The target is an intein N-terminal splicing region from Flavobacteriaceae.

Target sequence: MKKLLVFTLIFAGTLGTLNAQNIKFKKGDVLIDGVSCLDYTSSSTNAEIITKDGNQTIILKYIRTGVGHNGGLYTKVVFVEQEKSFTSKSYIFNKKLLVKKLLSDAVIVDCGIDESKIDKFIMKYDEGIEETLVRH

Starting minibinder sequence: PSEEEKKKFAKEGLKAVAKVIDKINKFLKKNPPKDLDKDTKNDLAESVLVLYGIIGLLAEIANPKEYVKKLVQFLKELEKLYPEIFGELNQ

Computed backbone of the complex, before any changes:
């Protein structure tokens, strides 16, 4: 029951990221409340969020599994400098939702990364998707 | 929740997906890719990828049906119409 309600909110939140109040991505800047807080680059299938000092990079990847009627999709988030990552299917992260959750969980603080919060963040969202995939 | 309630939720979710696909199609008819900045094009590509993810989650709840195939077909047709935006999303 709670996962179905959370799924509905994520779906609405995904659409709402085009109308989000506080986080915008413009010309390589992540604007938080109108202030350029982080840098980003993006492609059609990946996004990178980079601290202004260049010392921390977080990568969001959209990964197609090729399995299932829709071809399957999950997201992978990589904390590059920590060499840690997680995969998620129940939370379909886009770059705005990822920044929102990083702020909410105090991984992003004062436009920087609090490394001490990363393990707990991963524990909260990791679903181990790559360990459960069937390979052929 | 009962299996019937889960299937009803998934069916309503798939209908919401169809509405989002329709909105993307209407937006691109009015705003050709040549007139869009790179951020907007990448946001549209991101949105299509997320829709594939949502369809996959809902299909696991409400067994794959002809409706799921139709939605995937709509997304693939959208990708073919606007390859400048979606050309790298095909597997």
């Amino acid at each position: 029951m709670k996962k179905l309600l959370v799924f509905t909110l994520i779906f609405a939140g995904t659409l709402g990221t085009l109308n989000a109040q506080n986080i915008k991505f413009k010309k390589g800047d992540v604007l938080i409340d109108g202030v350029s807080c982080l840098d980003y680059t993006s492609s059609s299938t990946n996004a990178e969020i980079i601290t202004k000092d260049g010392n921390q990079t977080i990568i969001l990847k959209y990964i197609r599994t090729g399995v299932g009627h829709n071809g399957g999709l999950y997201t992978k988030v990589v904390f590059v400098e920590q060499e840690k990552s997680f995969t998620s299917k129940s939370y379909i992260f886009n770059k705005k939702l990822l920044v929102k959750k990083l702020l909410s969980d105090a991984v992003i603080v004062d436009c920087g990364i609090d490394e001490s919060k990363i393990d707990k963040f991963i524990m909260k969202y990791d679903e181990g998707i790559e360990e459960t995939l069937v390979r052929h | 929740p009962s299996e019937e309630e889960k299937k009803k939720f998934a069916k309503e979710g798939l209908k919401a997906v169809a509405k989002v696909i329709d909105k993307i199609n209407k937006f691109l008819k009015k705003n050709p890719p040549k007139d869009l900045d790179k951020d907007t094009k990448n946001d549209l590509a991101e949105s299509v990828l997320v829709l594939y993810g949502i369809i996959g989650l809902l299909a696991e709840i409400a067994n794959p049906k002809e409706y799921v195939k139709k939605l995937v077909q709509f997304l693939k047709e959208l990708e073919k119409l606007y390859p400048e935006i979606f050309g790298e999303l095909n597997q």

All structures and binding outcomes described here were predicted by computation, and none was measured in an assay.

The first trial, D39W, was far inferior to the starting design by the score. In the binder's second helix, D39 had made hydrogen bonds to the backbone of target K27 and to target Y40. With tryptophan, the binder could not be placed reliably. A bulky indole cannot accept hydrogen bonds as a carboxylate does, which probably cost it this anchor. The starting design remained the reference, the best design so far.

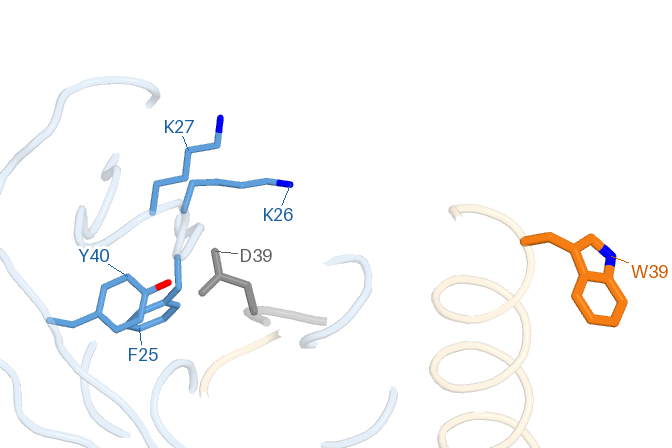
D39W laid onto the earlier pose near target F25, K26, K27 and Y40, with the old side chain in gray, the new one in orange and target residues in blue. Dashes in these pictures mark polar contacts in a single prediction; the text follows the consensus of the predictions, so the two can differ.

G56A, further along the same helix, was expected to be a much weaker binder. G56 had only grazed target N70, yet adding one methyl group left the binding geometry uncertain. The position may have no room for a side chain, either against the target or within the binder's own fold.

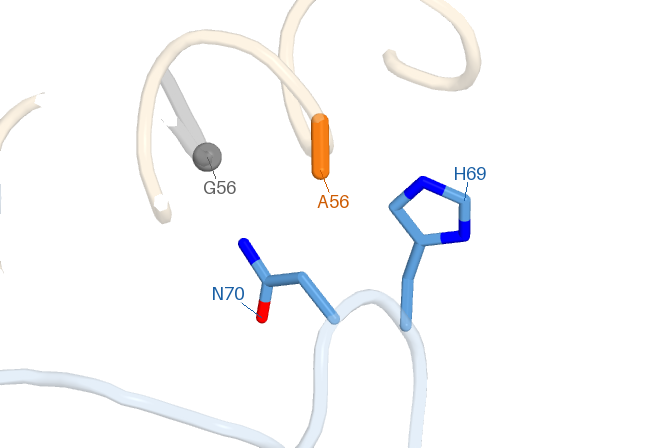
G56A beside target H69 and N70.

The swap L71V, in the third helix, was superior by the score and became the reference. Neither leucine nor valine touched the target consistently. The pose shifted, and the neighboring binder residue V72 lost its contact with target N70. These contacts did not explain the gain, although a smaller hydrophobic side chain might have let the helices settle differently.

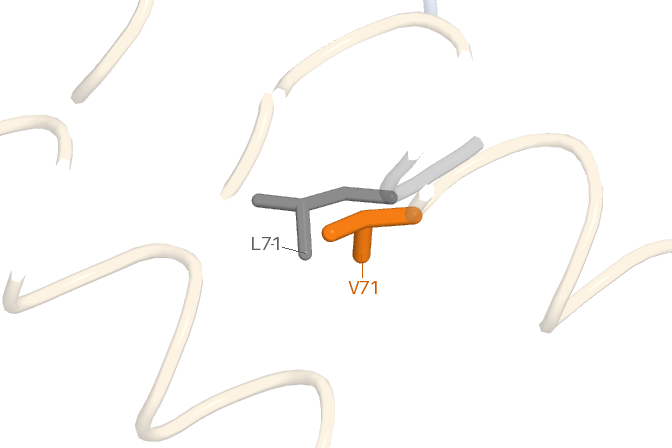
L71V, with no target residue close enough to be drawn.

With L89E, in the fourth helix, the design was expected to bind far more weakly than the reference. The backbone of L89 had formed a hydrogen bond with target R64, whereas the variant had no dependable placement. A glutamate near an arginine can look attractive, but that bond belonged to the main chain, and leucine's nonpolar side chain may have held it in position.

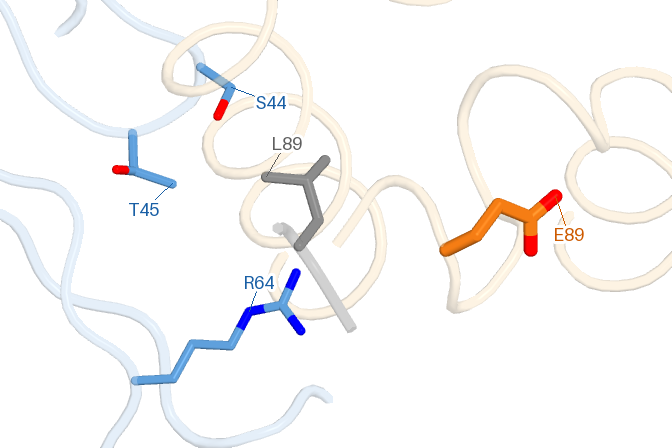
L89E laid onto the earlier pose near target S44, T45 and R64.

L58M, in the second helix, proved greatly inferior by the score. L58 had no persistent contact with the target, but with methionine there the complex could no longer be modelled with confidence. The interface offered no explanation. Possibly the branched leucine supported the binder's internal packing better than a flexible, unbranched chain did.

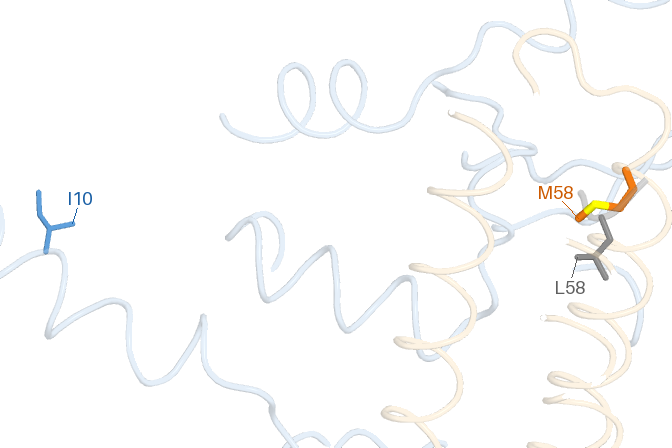
L58M near target I10.

The next trial, A45E, gave what was expected to be a much weaker binder. A45, in the second helix, had rested against target S44, and no trustworthy pose emerged for the glutamate variant. Alanine lets a helix approach a loop closely, and a longer, charged side chain probably did not fit that space.

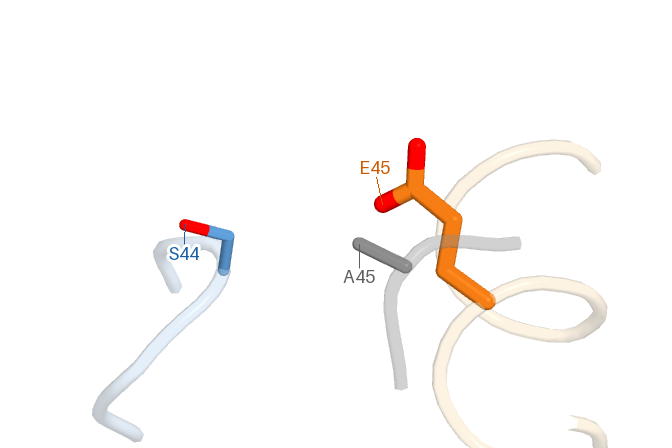
A45E beside target S44.

Y52L was also far inferior by the score. From the second helix, Y52 had lain against target R64 and N70, with its backbone hydrogen-bonded to N70. Leucine left the binder's position unresolved. A flat aromatic ring offers a broad face to arginine and amide side chains, and leucine was presumably a poor substitute despite its hydrophobicity.

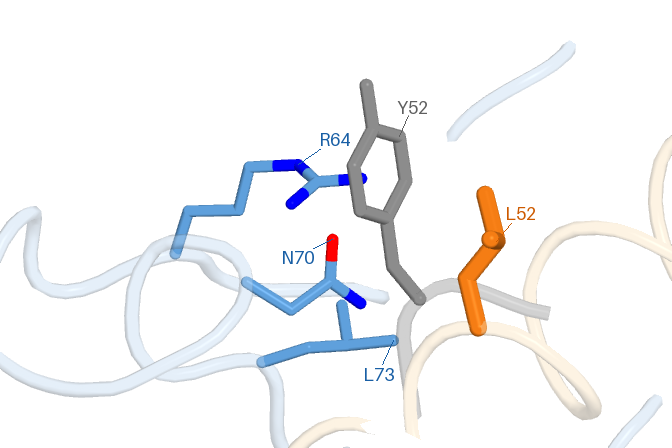
Y52L among target R64, N70 and L73.

For A45H, predicted binding was much weaker than for the reference. Histidine kept alanine's contact with target S44 and added a hydrogen bond to that residue's backbone. Elsewhere, however, binder N42 lost its packing against target S43, and binder L89 lost its backbone bond to target R64. Together with A45E, this suggested that position 45 needed to stay small, even when a larger residue could make a bond of its own.

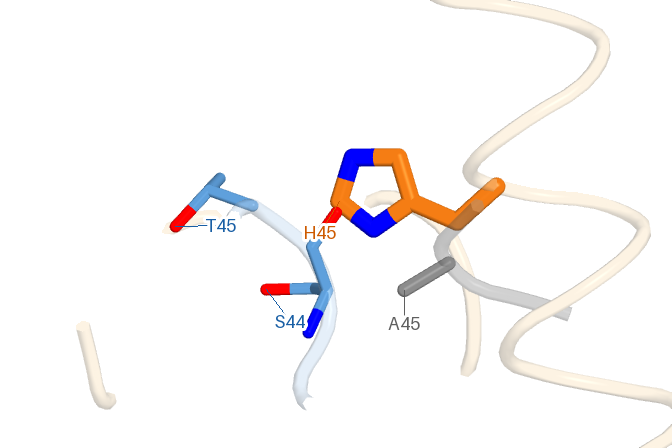
A45H beside target S44 and T45.

The score placed I55Q, in the second helix, far below the reference. Isoleucine had packed against target N70, which glutamine only brushed, and the pose moved. Binder E46, Y67 and L81 gained contacts with target K95, S90 and K96, respectively, while binder Y52 and L89 both lost theirs with target R64. The new contacts apparently did not make up for the loosened hold around R64 and N70.

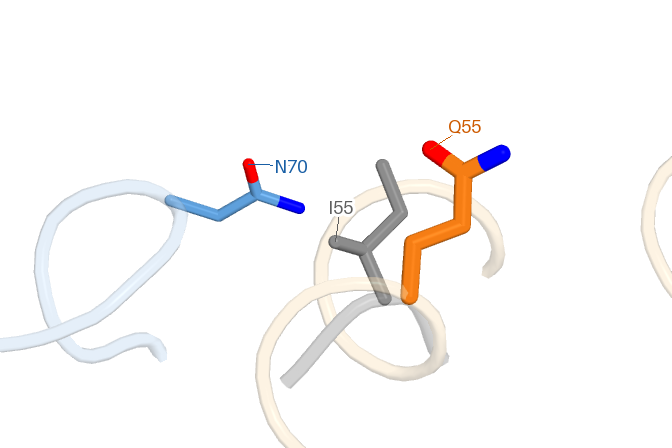
I55Q next to target N70.

F9Y, in the first helix, was expected to be a far weaker binder. Phenylalanine had made marginal contact with target V6; tyrosine made no lasting contact, and the pose shifted. So small a loss hardly explained the result. The added hydroxyl may have been unwelcome in nonpolar surroundings.

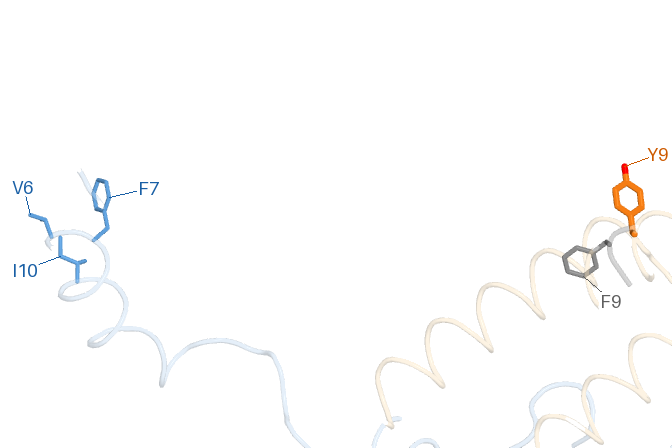
F9Y near target V6, F7 and I10.

The L49R swap was markedly inferior by the score. L49, in the middle of the second helix, had nestled against target T45 and Y62, and the arginine variant found no convincing arrangement on the target. The swap probably forced a long, positively charged side chain into a site suited to compact nonpolar packing, close to the target's own R64.

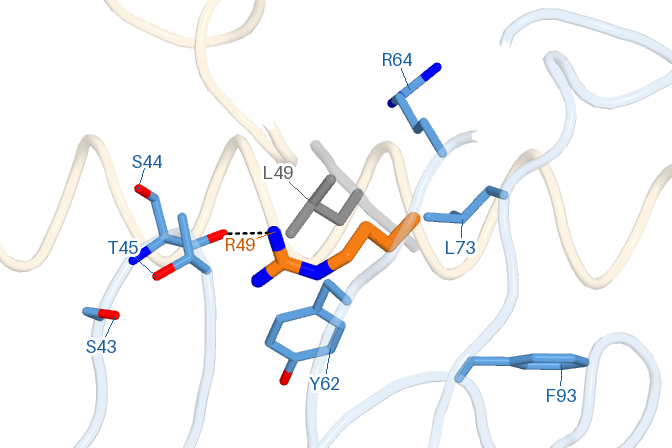
L49R among target S43, S44, T45, Y62, R64, L73 and F93.

E79G, in the third helix, was expected to bind much more weakly. Neither residue engaged the target steadily, so the contacts did not account for the drop. Glycine generally destabilizes helices, and a less secure scaffold was one plausible cause.

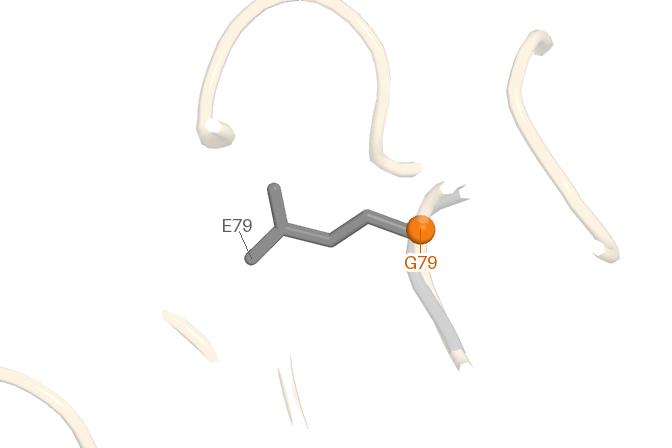
E79G with the old binder laid onto the new pose and no target residue close enough to be drawn.

L57Q, in the second helix, was inferior to the reference by the score. Leucine had packed against target S90 and I92. Glutamine instead met target K89 and S90, with the binder in a different pose. Losing the hydrophobic pairing with I92 was a likely cost, since a polar amide is a poor partner for isoleucine.

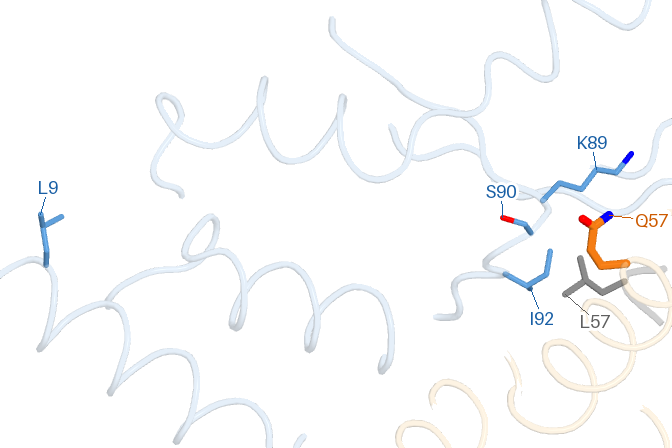
L57Q near target L9, K89, S90 and I92.

Y67D, in the third helix, was expected to be a stronger binder and became the reference, carrying L71V with it. Neither tyrosine nor aspartate had a stable contact with the target, so no direct interaction explained the gain. Aspartate might have suited the early part of the helix, or the added negative charge might have complemented the target's many lysines.

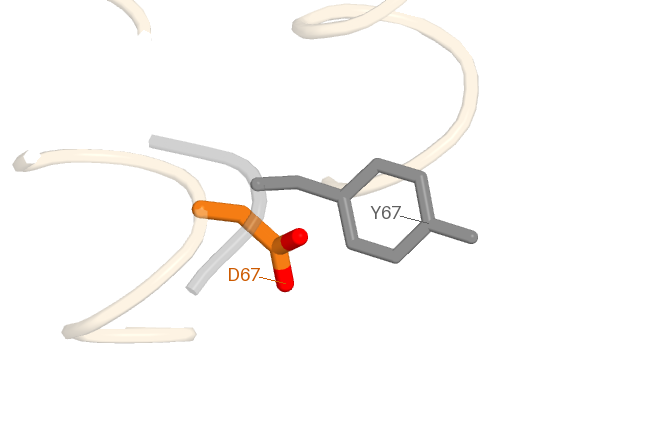
Y67D, with no target residue near enough to be shown.

K38Q, in the second helix, was about level with the reference by the score and was not kept. Lysine had scarcely reached target S42, and glutamine had no regular partner on the target. This peripheral contact seemed dispensable. Removing a positive charge brought no gain here, which cautioned against reading Y67D as a simple effect of net charge.

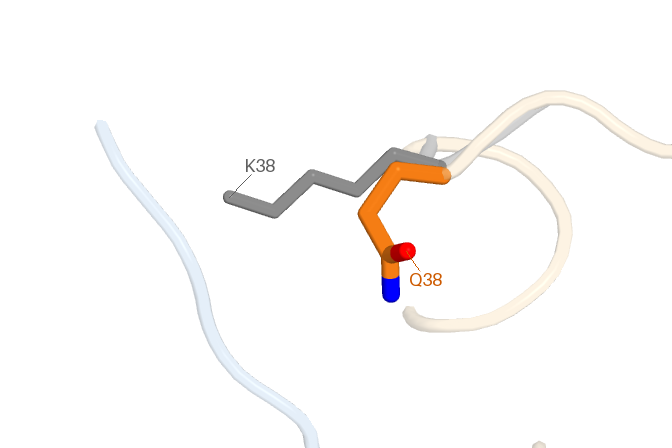
K38Q with the old binder laid onto the new pose and no target residue near enough to be shown.

The L57F variant was expected to be a much weaker binder. In the current reference, L57 lay against target K89 and I92, whereas phenylalanine maintained no contact with the target. The pose shifted, and the hydrogen bond between the backbones of binder Y52 and target G72 disappeared. Taken with L57Q, this implied that the site needed leucine's shape as well as its nonpolar character.

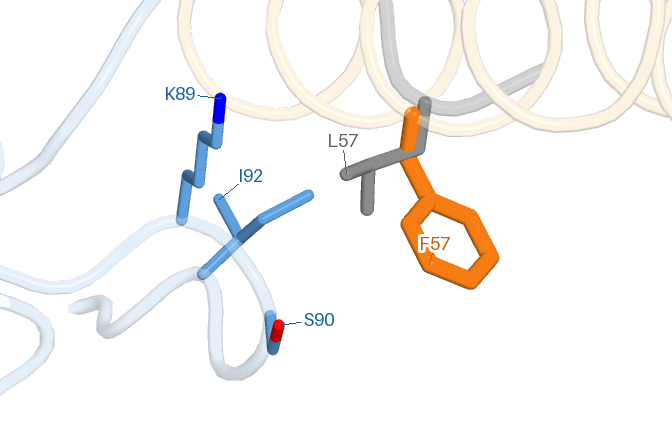
L57F near target K89, S90 and I92.

The best design overall was L71V/Y67D, which was far superior to the starting design by the score and had a confidently predicted interface.

Final sequence: PSEEEKKKFAKEGLKAVAKVIDKINKFLKKNPPKDLDKDTKNDLAESVLVLYGIIGLLAEIANPKEDVKKVVQFLKELEKLYPEIFGELNQ

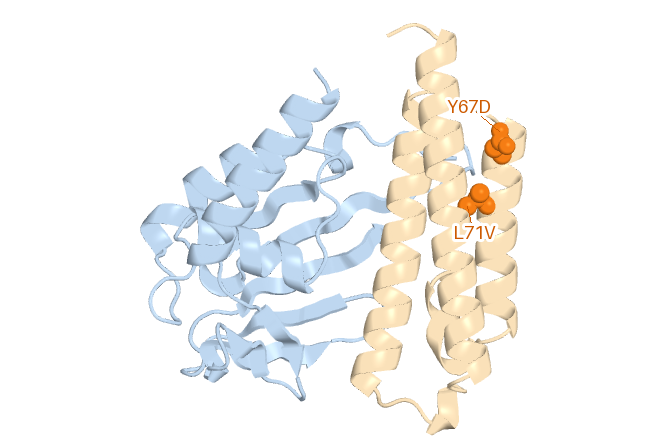
The whole final complex, with the target in pale blue, the binder in pale orange and the side chains that differ from the start as orange spheres.

For this target, the predictions favored an interface carried mainly by the binder's second helix. Its nonpolar center needed well-fitted side chains: L49 against target Y62, R64 and L73, and V50 and L57 against target I92. They also favored a small residue at binder position 45, facing target S44, and an aromatic one at position 52, lying against target R64 with its backbone bonded to target G72. Glycine was preferred to alanine at position 56.

Polar binder residues flanked that center. D39 made hydrogen bonds to target Y40 and the K27 backbone, and N42 to target S42 and the S44 backbone. D43 and E46 formed salt bridges with target K95, E46 also bonded to target Y62, and E60 paired with target K89. Of these, only D39 was tested, so the case for the others rested on the modelled contacts. Beyond this helix, binder V68 and V72 touched target N70, while binder E88, L89 and N90 held target S44 and R64, with leucine preferred to glutamate at 89.

The predictions argued against extra bulk at binder positions 39, 45, 56 and 57, and against polar or charged replacements at 49, 55, 57 and 89. They also penalized the swaps tried at F9, L58 and E79, although those residues had little or no target contact. What they favored was keeping the contact residues intact, with valine at 71 and aspartate at 67 in the third helix, both of which seemed to help indirectly.